Student: The target is a phospholipid transport system substrate-binding protein from Nevskiaceae, with this sequence: MLGLKTISRYALTALALLGFALAAQAAPSPDEVVKSTSSALQADIRQNIKKYQADKSAFYAMVNDRGSSAFDTAYITKVILGTHLKEASPEQLKQFEVAFKDMLIHNYADTLLQYYDSVDIEVKPARPEADGKRASVDAVIARKDGKPPIPLTFSMRNSDGNWKVWDIKAENISIVLNFRTQMDAEIKASNLASVIERLQSGKLDVKNEAAAAGSK

The starting design is a 67-residue minibinder: MDYSGLSEDLRRDLEDLDRLEEELLSGSASPRQRRKAQLFYDAFRSQMFDGNPSDDPFETLIKILLL

Here is the predicted structure of the unmutated complex.
């Protein structure tokens, strides 16, 4: 008899609770992004170590998901391409981003699995810049074997209301600059399309491409 | 470098990396800093392009920082 009014009340209440839950999600500060990402990664590996040792694809998928949340891979791609960015189509930018991220995961994610319980990461308060869109986050990797700690600096940017990492530095060694220098050399020795194709295929003797071209 | 047409934030970050790269190439970085940067470049290139599984990037980074 009044069932339509009753259903409407429950639907409005459910929609309000869903809307309230979504609005209650707080955007973390830049240092909270670094700390929570590293802590969640370590906890996930610790809780699922046997699963990940038996199924590397599941591990790589987890690293990819958490990495996509914490790292500004679209921005990193633009920085890595550098002077070649204006020559890249939107399709090539996306292809490069995907292929580069996959290459990093397959080459280096096993190191995370090997060392996840050997280190603790101390994260210091963020050092914001005056523009409110950039920050540096200093951190120290403390090694449980008593060897000297490793100081790192995360370069952070605010991407549409979310703080994300776009570079990691140790002293004056920038990881993103290193990749930019390597990609610039490879693109100049061939072309952007060829470098993307090699990244996608996993056939990465890229330094021999220039030598092979010159040996003709 | 011509970064015209790019966002101001991206242009700034590219220019900052250009300055760091020039510092390493022009010799304004110390010989020790240049050697560390070169060792890191070589280690990453070896793992990224040569597929050498014996190179541990974490151990390589530590070795470089202790130079």
């Amino acid at each position: 008899m009044l069932g339509l009014k009753t259903i409407s009340r429950y639907a409005l209440t459910a929609l309000a609770l869903l809307g309230f839950a979504l609005a209650a999600q707080a955007a973390p500060s830049p240092d909270e992004v670094v700390k929570s990402t590293s802590s969640a990664l370590q906890a996930d590996i610790r809780q699922n170590i046997k699963k990940y040792q038996a199924d590397k694809s599941a591990f790589y998928a987890m690293v990819n998901d958490r990495g996509s949340s914490a790292f500004d891979t679209a921005y990193i791609t633009k920085v890595i391409l550098g002077t070649h960015l204006k020559e890249a189509s939107p399709e090539q930018l996306k292809q490069f981003e995907v292929a580069f991220k996959d290459m990093l995961i397959h080459n280096y994610a096993d190191t995370l699995l090997q060392y996840y319980d050997s280190v603790d990461i101390e994260v210091k308060p963020a050092r914001p810049e005056a523009d409110g869109k950039r920050a540096s986050v200093d951190a120290v990797i403390a090694r449980k074997d008593g060897k000297p700690p490793i100081p790192l600096t995360f370069s952070m940017r605010n991407s549409d209301g979310n703080w994300k990492v776009w570079d990691i530095k140790a002293e004056n060694i920038s990881i993103v600059l290193n990749f930019r220098t390597q990609m610039d050399a490879e693109i100049k020795a061939s072309n952007l399309a060829s470098v993307i194709e090699r990244l996608q295929s996993g056939k990465l003797d890229v330094k021999n491409e220039a030598a092979a071209a010159g040996s003709k | 470098m011509d970064y015209s047409g790019l966002s101001e934030d991206l242009r700034r970050d590219l220019e900052d990396l250009d300055r760091l790269e020039e510092e390493l190439l022009s010799g304004s970085a110390s010989p020790r800093q240049r050697r560390k940067a070169q060792l890191f470049y070589d280690a990453f290139r070896s793992q990224m392009f040569d597929g050498n599984p014996s190179d541990d990037p974490f151990e390589t980074l530590i070795k470089i920082l202790l130079l």

Where do they meet?

Tutor: The binder's first helix lies along the target's Tyr75, Val79 and Leu177, forming salt bridges with Arg134 and Arg180. Its second helix brings nonpolar side chains to the target's Ile173, Ile175 and Phe179, and its third reaches Tyr115 and Ile150. All structures and outcomes here are computed, with no binding measured.

Student: The first step combines D13F and F49L. What happens?

Tutor: It ranks far lower, and the starting design stays as the working design. The binder's Asp13 had a hydrogen bond to the target's Tyr75 and a salt bridge with Arg134, neither of which a phenyl ring can make. Its Phe49 lay against the target's Gln182, Met183, Glu186 and Leu204. The variant cannot be placed reliably, so neither change can be singled out.

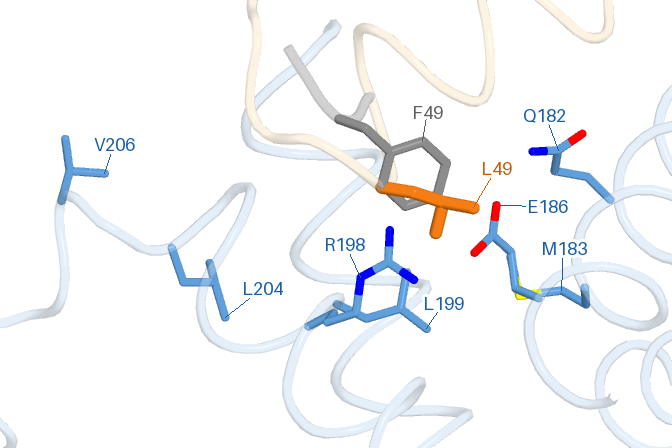
F49L near the target's Gln182, Met183 and Glu186, with the old side chain gray, the new one orange and target residues blue. Only one of the repeated predictions is pictured each time, with dashes for its possible hydrogen bonds; a bond that most other predictions lack is treated as absent in the text.

Student: What about M48S with F49Y?

Tutor: The modelled interface deteriorates, so both are dropped. The binder's Met48 reached the target's Met103 and Phe179, a nonpolar patch that probably suits a short, polar serine poorly. Neither Ser48 nor Tyr49 keeps a lasting contact, the binder shifts, and its Arg45 loses the salt bridge to the target's Glu186.

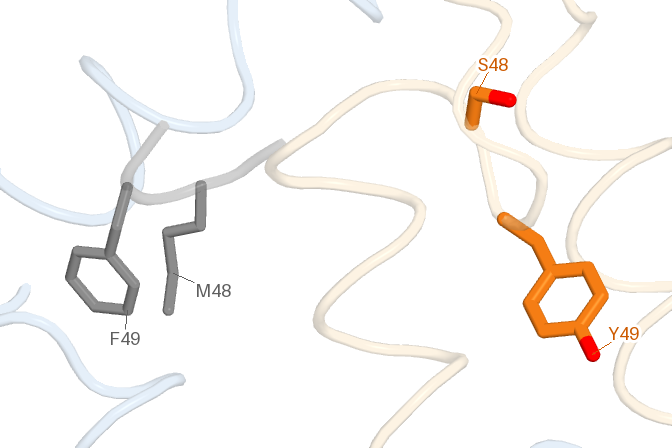
M48S and F49Y, with the old binder laid onto the new pose and no target residue near enough to draw.

Student: And A43F on its own?

Tutor: It ranks higher and becomes the working design. Neither alanine nor phenylalanine touches the target consistently here, so direct contacts don't explain the gain. Elsewhere, the binder's Arg32 gains a salt bridge with the target's Glu171 and its Lys36 meets Ile173, while its Leu65 loses contact. The ring may act indirectly, by adjusting how the helices sit.

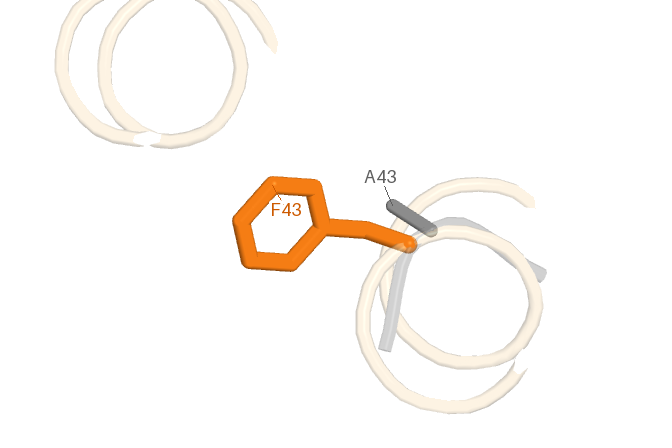
A43F, with no target residue close enough to be drawn.

Student: How does L14M fare?

Tutor: The ranking is about the same, and Leu14 stays. Methionine preserves the binder's contact with the target's Val79 and its backbone hydrogen bond to Arg180, and also reaches Gly82. One flexible, nonpolar side chain seems to serve as well as the other.

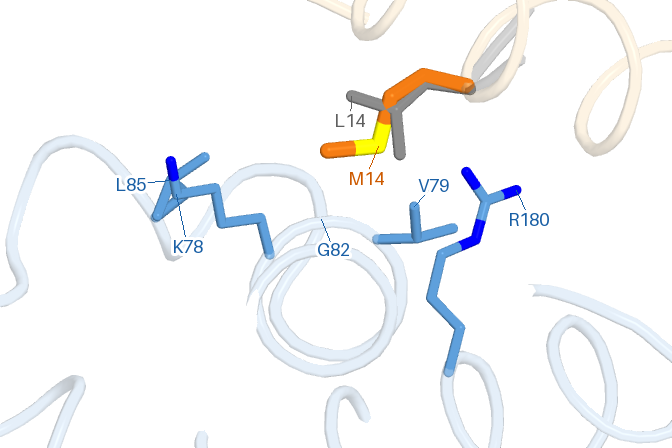
L14M beside the target's Val79, Gly82 and Arg180.

Student: Suppose L14Y comes with I62A.

Tutor: Predicted affinity increases, and both enter the working design. The binder's Tyr14 still covers the target's Val79, and now lies against Lys78 and Gly82 and hydrogen-bonds to their backbone, though the bond to Arg180 goes. The smaller Ala62 keeps the target's Ile150 but gives up Arg143. The binder's Phe43 also now meets the target's Tyr108. This step cannot divide the credit between the changes.

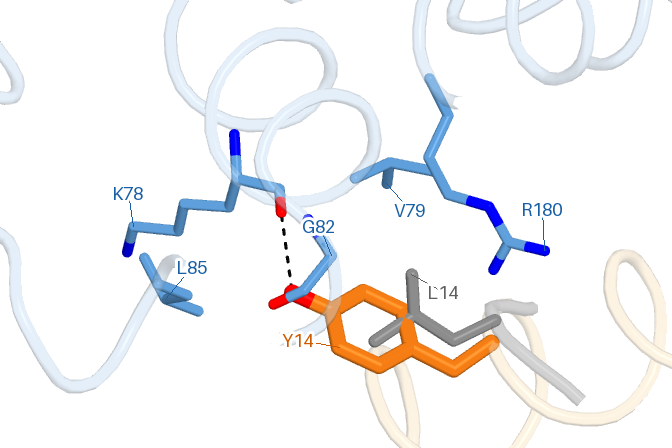
L14Y beside the target's Lys78, Val79 and Gly82.

Student: What do L6F and Q47T do?

Tutor: This variant is expected to be a stronger binder, and both are carried forward. The binder's Leu6 was only grazing the target's Leu85, whereas the larger Phe6 rests against Leu85 and Lys86. Thr47 keeps glutamine's contact with the target's Tyr108 and adds a hydrogen bond to it. The binder's Met48 also gains the target's Phe100 and Tyr108. Closer fitting at either site could be responsible.

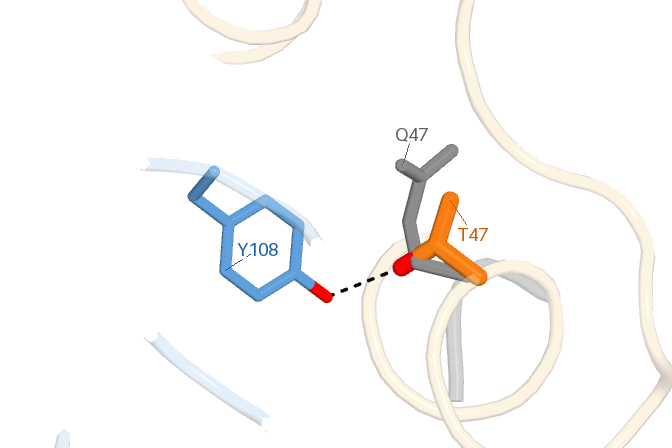
Q47T next to the target's Tyr108.

Student: Take F43I together with F44R.

Tutor: The modelled interface deteriorates sharply, so both phenylalanines stay. The binder's Phe43 and Phe44 lay against the target's Tyr108, with Phe44 also on Phe179. Both positions lose Tyr108, and the pose moves. Arg44 keeps Phe179 and hydrogen-bonds to the target's Asn178 and Gln182, but those bonds apparently cannot make up for disrupting the aromatic cluster.

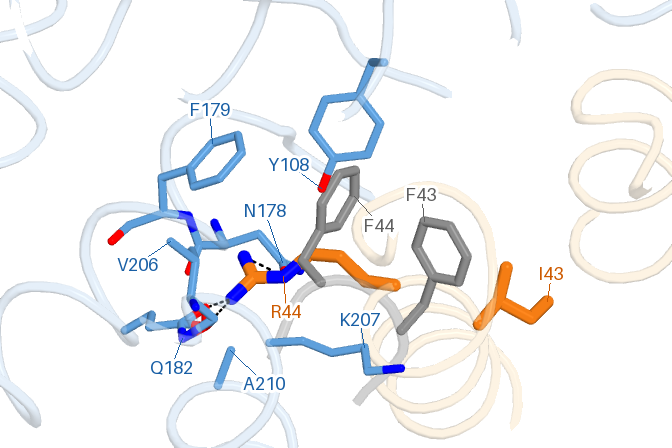
F43I and F44R near the target's Tyr108, Asn178, Phe179 and Gln182.

Student: Where do E21D and F40R lead?

Tutor: To a far lower ranking, and neither is kept. The binder's Glu21 had a salt bridge with the target's Arg180 and a hydrogen bond to Thr181; the shorter aspartate retains only the contact with Leu177. The binder's Phe40 covered the target's Ile173, Ile175 and Asn178, while Arg40 keeps just Ile173. A charged group is plausibly a poor match for those isoleucines, though this pair alone cannot show that.

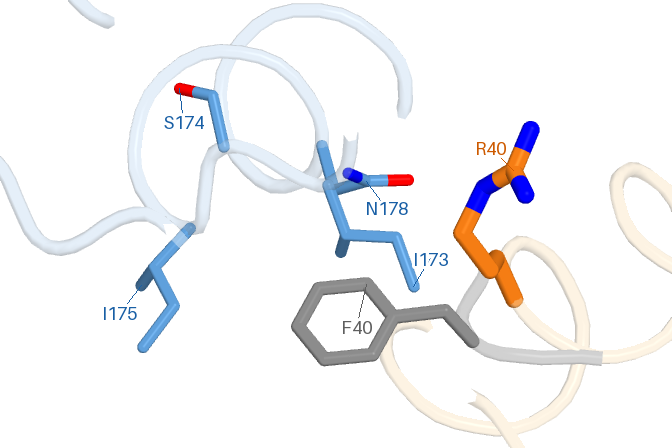
F40R beside the target's Ile173, Ile175 and Asn178.

Student: How about F44Y and E59Q?

Tutor: Predicted affinity holds steady, and the working design is unchanged. The binder's Tyr44 meets the target's Tyr108 and Phe179 just as phenylalanine did, suggesting that the ring is the useful feature. Neutral Gln59 gives up the salt bridges that the binder's Glu59 made with the target's Arg143 and Lys147, at no evident cost.

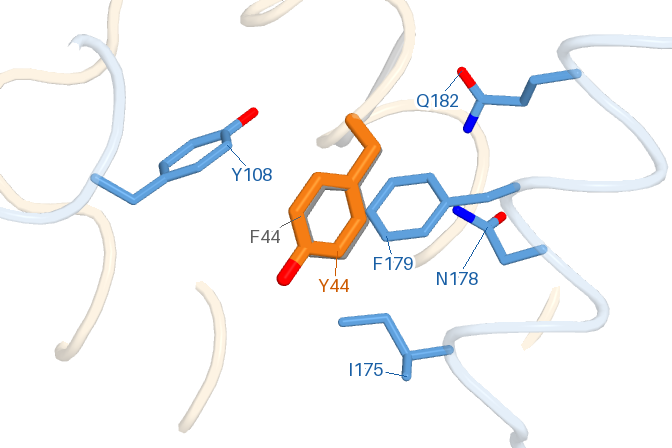
F44Y near the target's Tyr108 and Phe179.

Student: What comes of A37V?

Tutor: It ranks about level and is not adopted. The binder's Ala37 only brushes the target's Ile173, and valine merely brushes Asn172 as well. The added bulk seems to find little to grip.

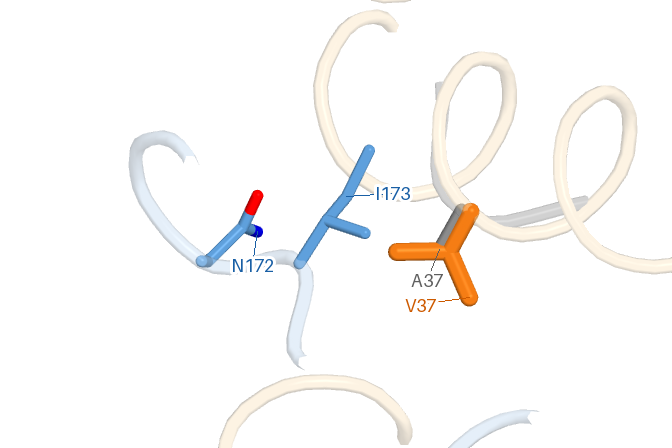
A37V near the target's Asn172 and Ile173.

Student: And F43Q paired with E59N?

Tutor: That design is expected to be a weaker binder and is set aside. The binder's Gln43 loses the ring's contact with the target's Tyr108, and Asn59 loses the bridges to Arg143 and Lys147. Since Gln59 also lacked those bridges without evident harm, losing Phe43 is the likelier cause, though that is an inference.

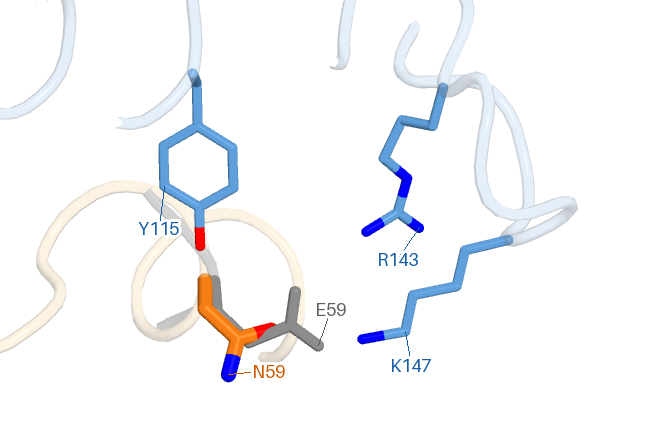
E59N near the target's Tyr115, Arg143 and Lys147.

Student: What if the charge is reversed, with E59K?

Tutor: The ranking hardly moves, and Glu59 stays. The binder's Lys59 cannot pair with the target's positive Arg143 and Lys147, and only skims Tyr115. Those bridges appear dispensable, perhaps because water competes for the charged groups.

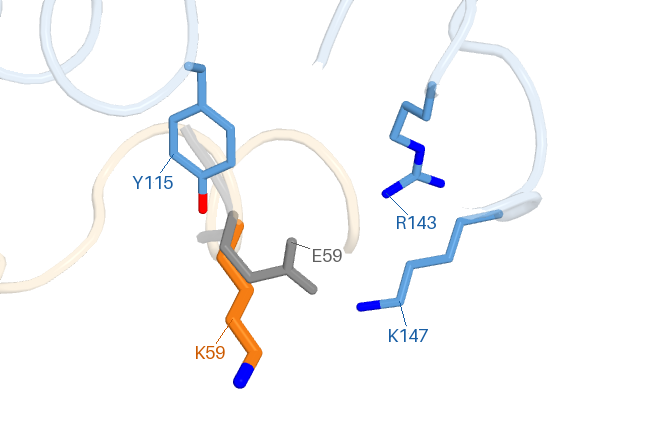
E59K near the target's Tyr115, Arg143 and Lys147.

Student: Now E21D with F49H?

Tutor: The modelled interface is about as good as before, and neither is retained. The binder's Asp21 again lacks the bonds to the target's Arg180 and Thr181. His49 trades phenylalanine's contact with the target's Met183 for Leu204 and hydrogen bonds to Glu186 and Asp205, while the binder's Arg45 loses its bridge to Glu186. A polar ring seems able to find other partners here.

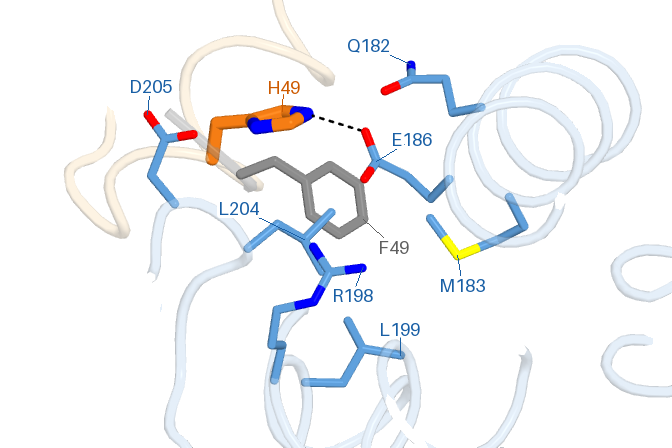
F49H among the target's Met183, Glu186, Leu204 and Asp205.

Student: What is the outcome of Y41R and F58N?

Tutor: Predicted affinity decreases greatly, and both are discarded. The binder's Tyr41 rested on the target's Thr181 and Gln182, which arginine hardly reaches. Its Phe58 nestled among the target's Thr111, Tyr115, Val119, Ile141, Arg143 and Ile150, and the small, polar asparagine keeps only Tyr115. The binder's Phe43 and Phe44 also lose the target's Tyr108. Vacating that largely nonpolar pocket looks costly, but either change could contribute.

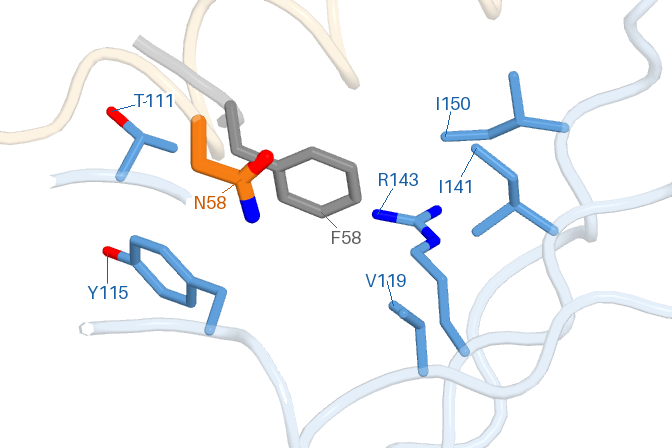
F58N amid the target's Thr111, Tyr115, Val119, Ile141, Arg143 and Ile150.

Student: Does E21Y make a difference?

Tutor: It ranks much the same, so the working design keeps Glu21. The binder's Tyr21 stays against the target's Leu177 without the bonds to Arg180 and Thr181. Even an uncharged ring is tolerated, suggesting those polar links add little.

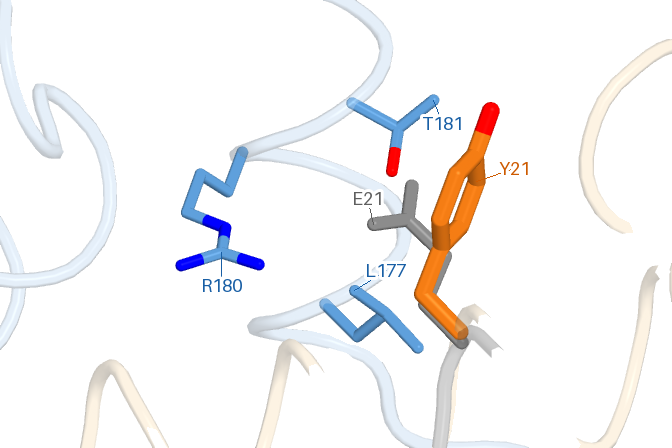
E21Y beside the target's Leu177, Arg180 and Thr181.

Student: What about going back with Y14L?

Tutor: Predicted affinity is essentially unchanged, and Tyr14 remains. Leucine keeps the target's Val79 but loses the backbone hydrogen bonds to Lys78 and Gly82. The tyrosine therefore seems unnecessary in this design, which cautions against crediting it for the earlier gain alongside I62A.

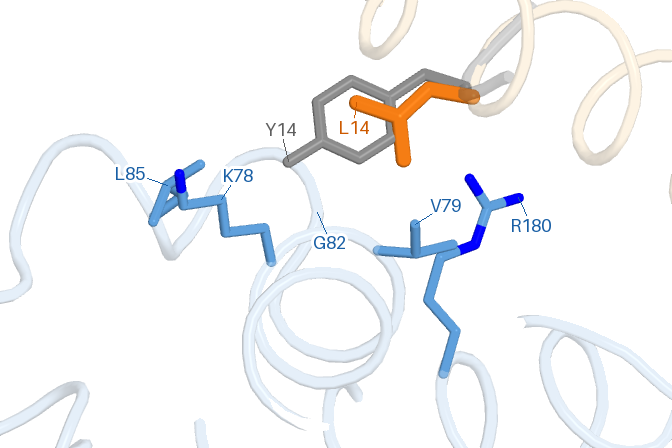
Y14L beside the target's Lys78, Val79 and Gly82.

Student: And E21D by itself?

Tutor: There is no real change in rank, and it is not taken up. The binder's Asp21 holds the target's Leu177 while losing Arg180 and Thr181. Since that is tolerated alone, F40R probably caused the large drop when the two came together.

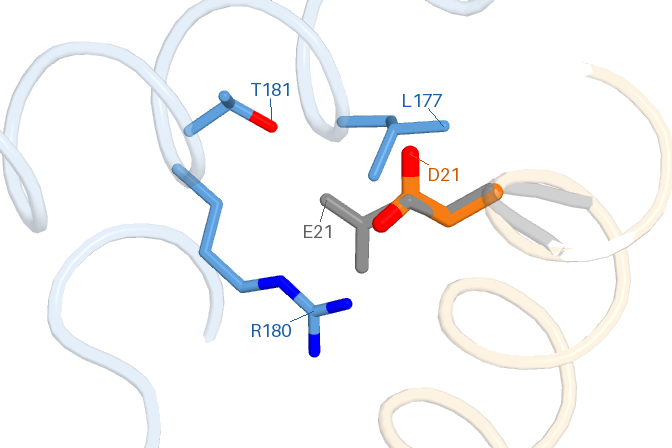
E21D beside the target's Leu177, Arg180 and Thr181.

Student: How do A62L and L65M turn out?

Tutor: The pair ranks lower and is left out. The binder's Leu62 adds the target's Arg143 to its contact with Ile150, while Met65 keeps Ile150 and Ala170 but loses Ile173. The binder's Phe58 also loses the target's Ile141, Arg143 and Ile150. Extra bulk at position 62 may crowd that ring out, although the changes are not separated.

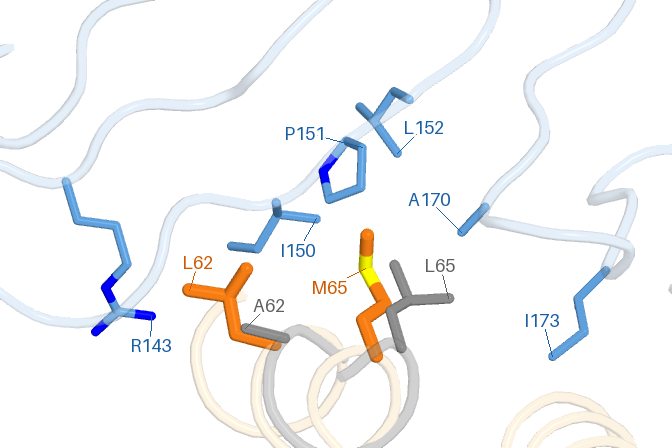
A62L and L65M near the target's Arg143, Ile150, Ala170 and Ile173.

Student: Which design is best overall?

Tutor: The one carrying L6F, L14Y, A43F, Q47T and I62A, which ranks far higher than the start and has a confidently predicted interface. Its sequence is: MDYSGFSEDLRRDYEDLDRLEEELLSGSASPRQRRKAQLFYDFFRSTMFDGNPSDDPFETLAKILLL

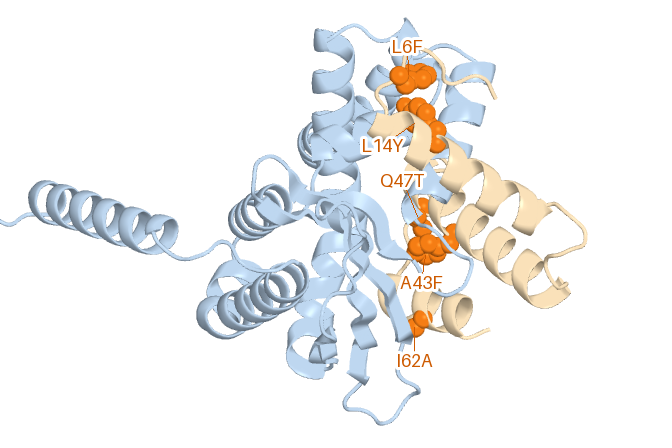
The final complex, with the target pale blue, the binder pale orange and side chains that differ from the start as orange spheres.

Student: So what does this target want from a binder?

Tutor: The predictions favor aromatic and nonpolar side chains along the binder's second and third helices. Phe40 covers the target's Ile173 and Ile175, Phe43 and a phenylalanine or tyrosine at 44 meet Tyr108, Met48 reaches Met103 and Phe179, and Phe58 fills the pocket by Tyr115 and Ile150. The binder's Tyr41 and Asp13 also look worth keeping, the latter for its bonds to the target's Tyr75 and Arg134. Phe6, Thr47 and a small residue at 62 belong to the favored combination, though like most of these they are judged only through paired changes.

The binder has more freedom at 14, where leucine, methionine and tyrosine all cover the target's Val79, and at 21 and 59, whose salt bridges appear optional. What the predictions disfavor is replacing the central rings or Met48 with charged or small polar side chains, and possibly adding bulk next to Phe58.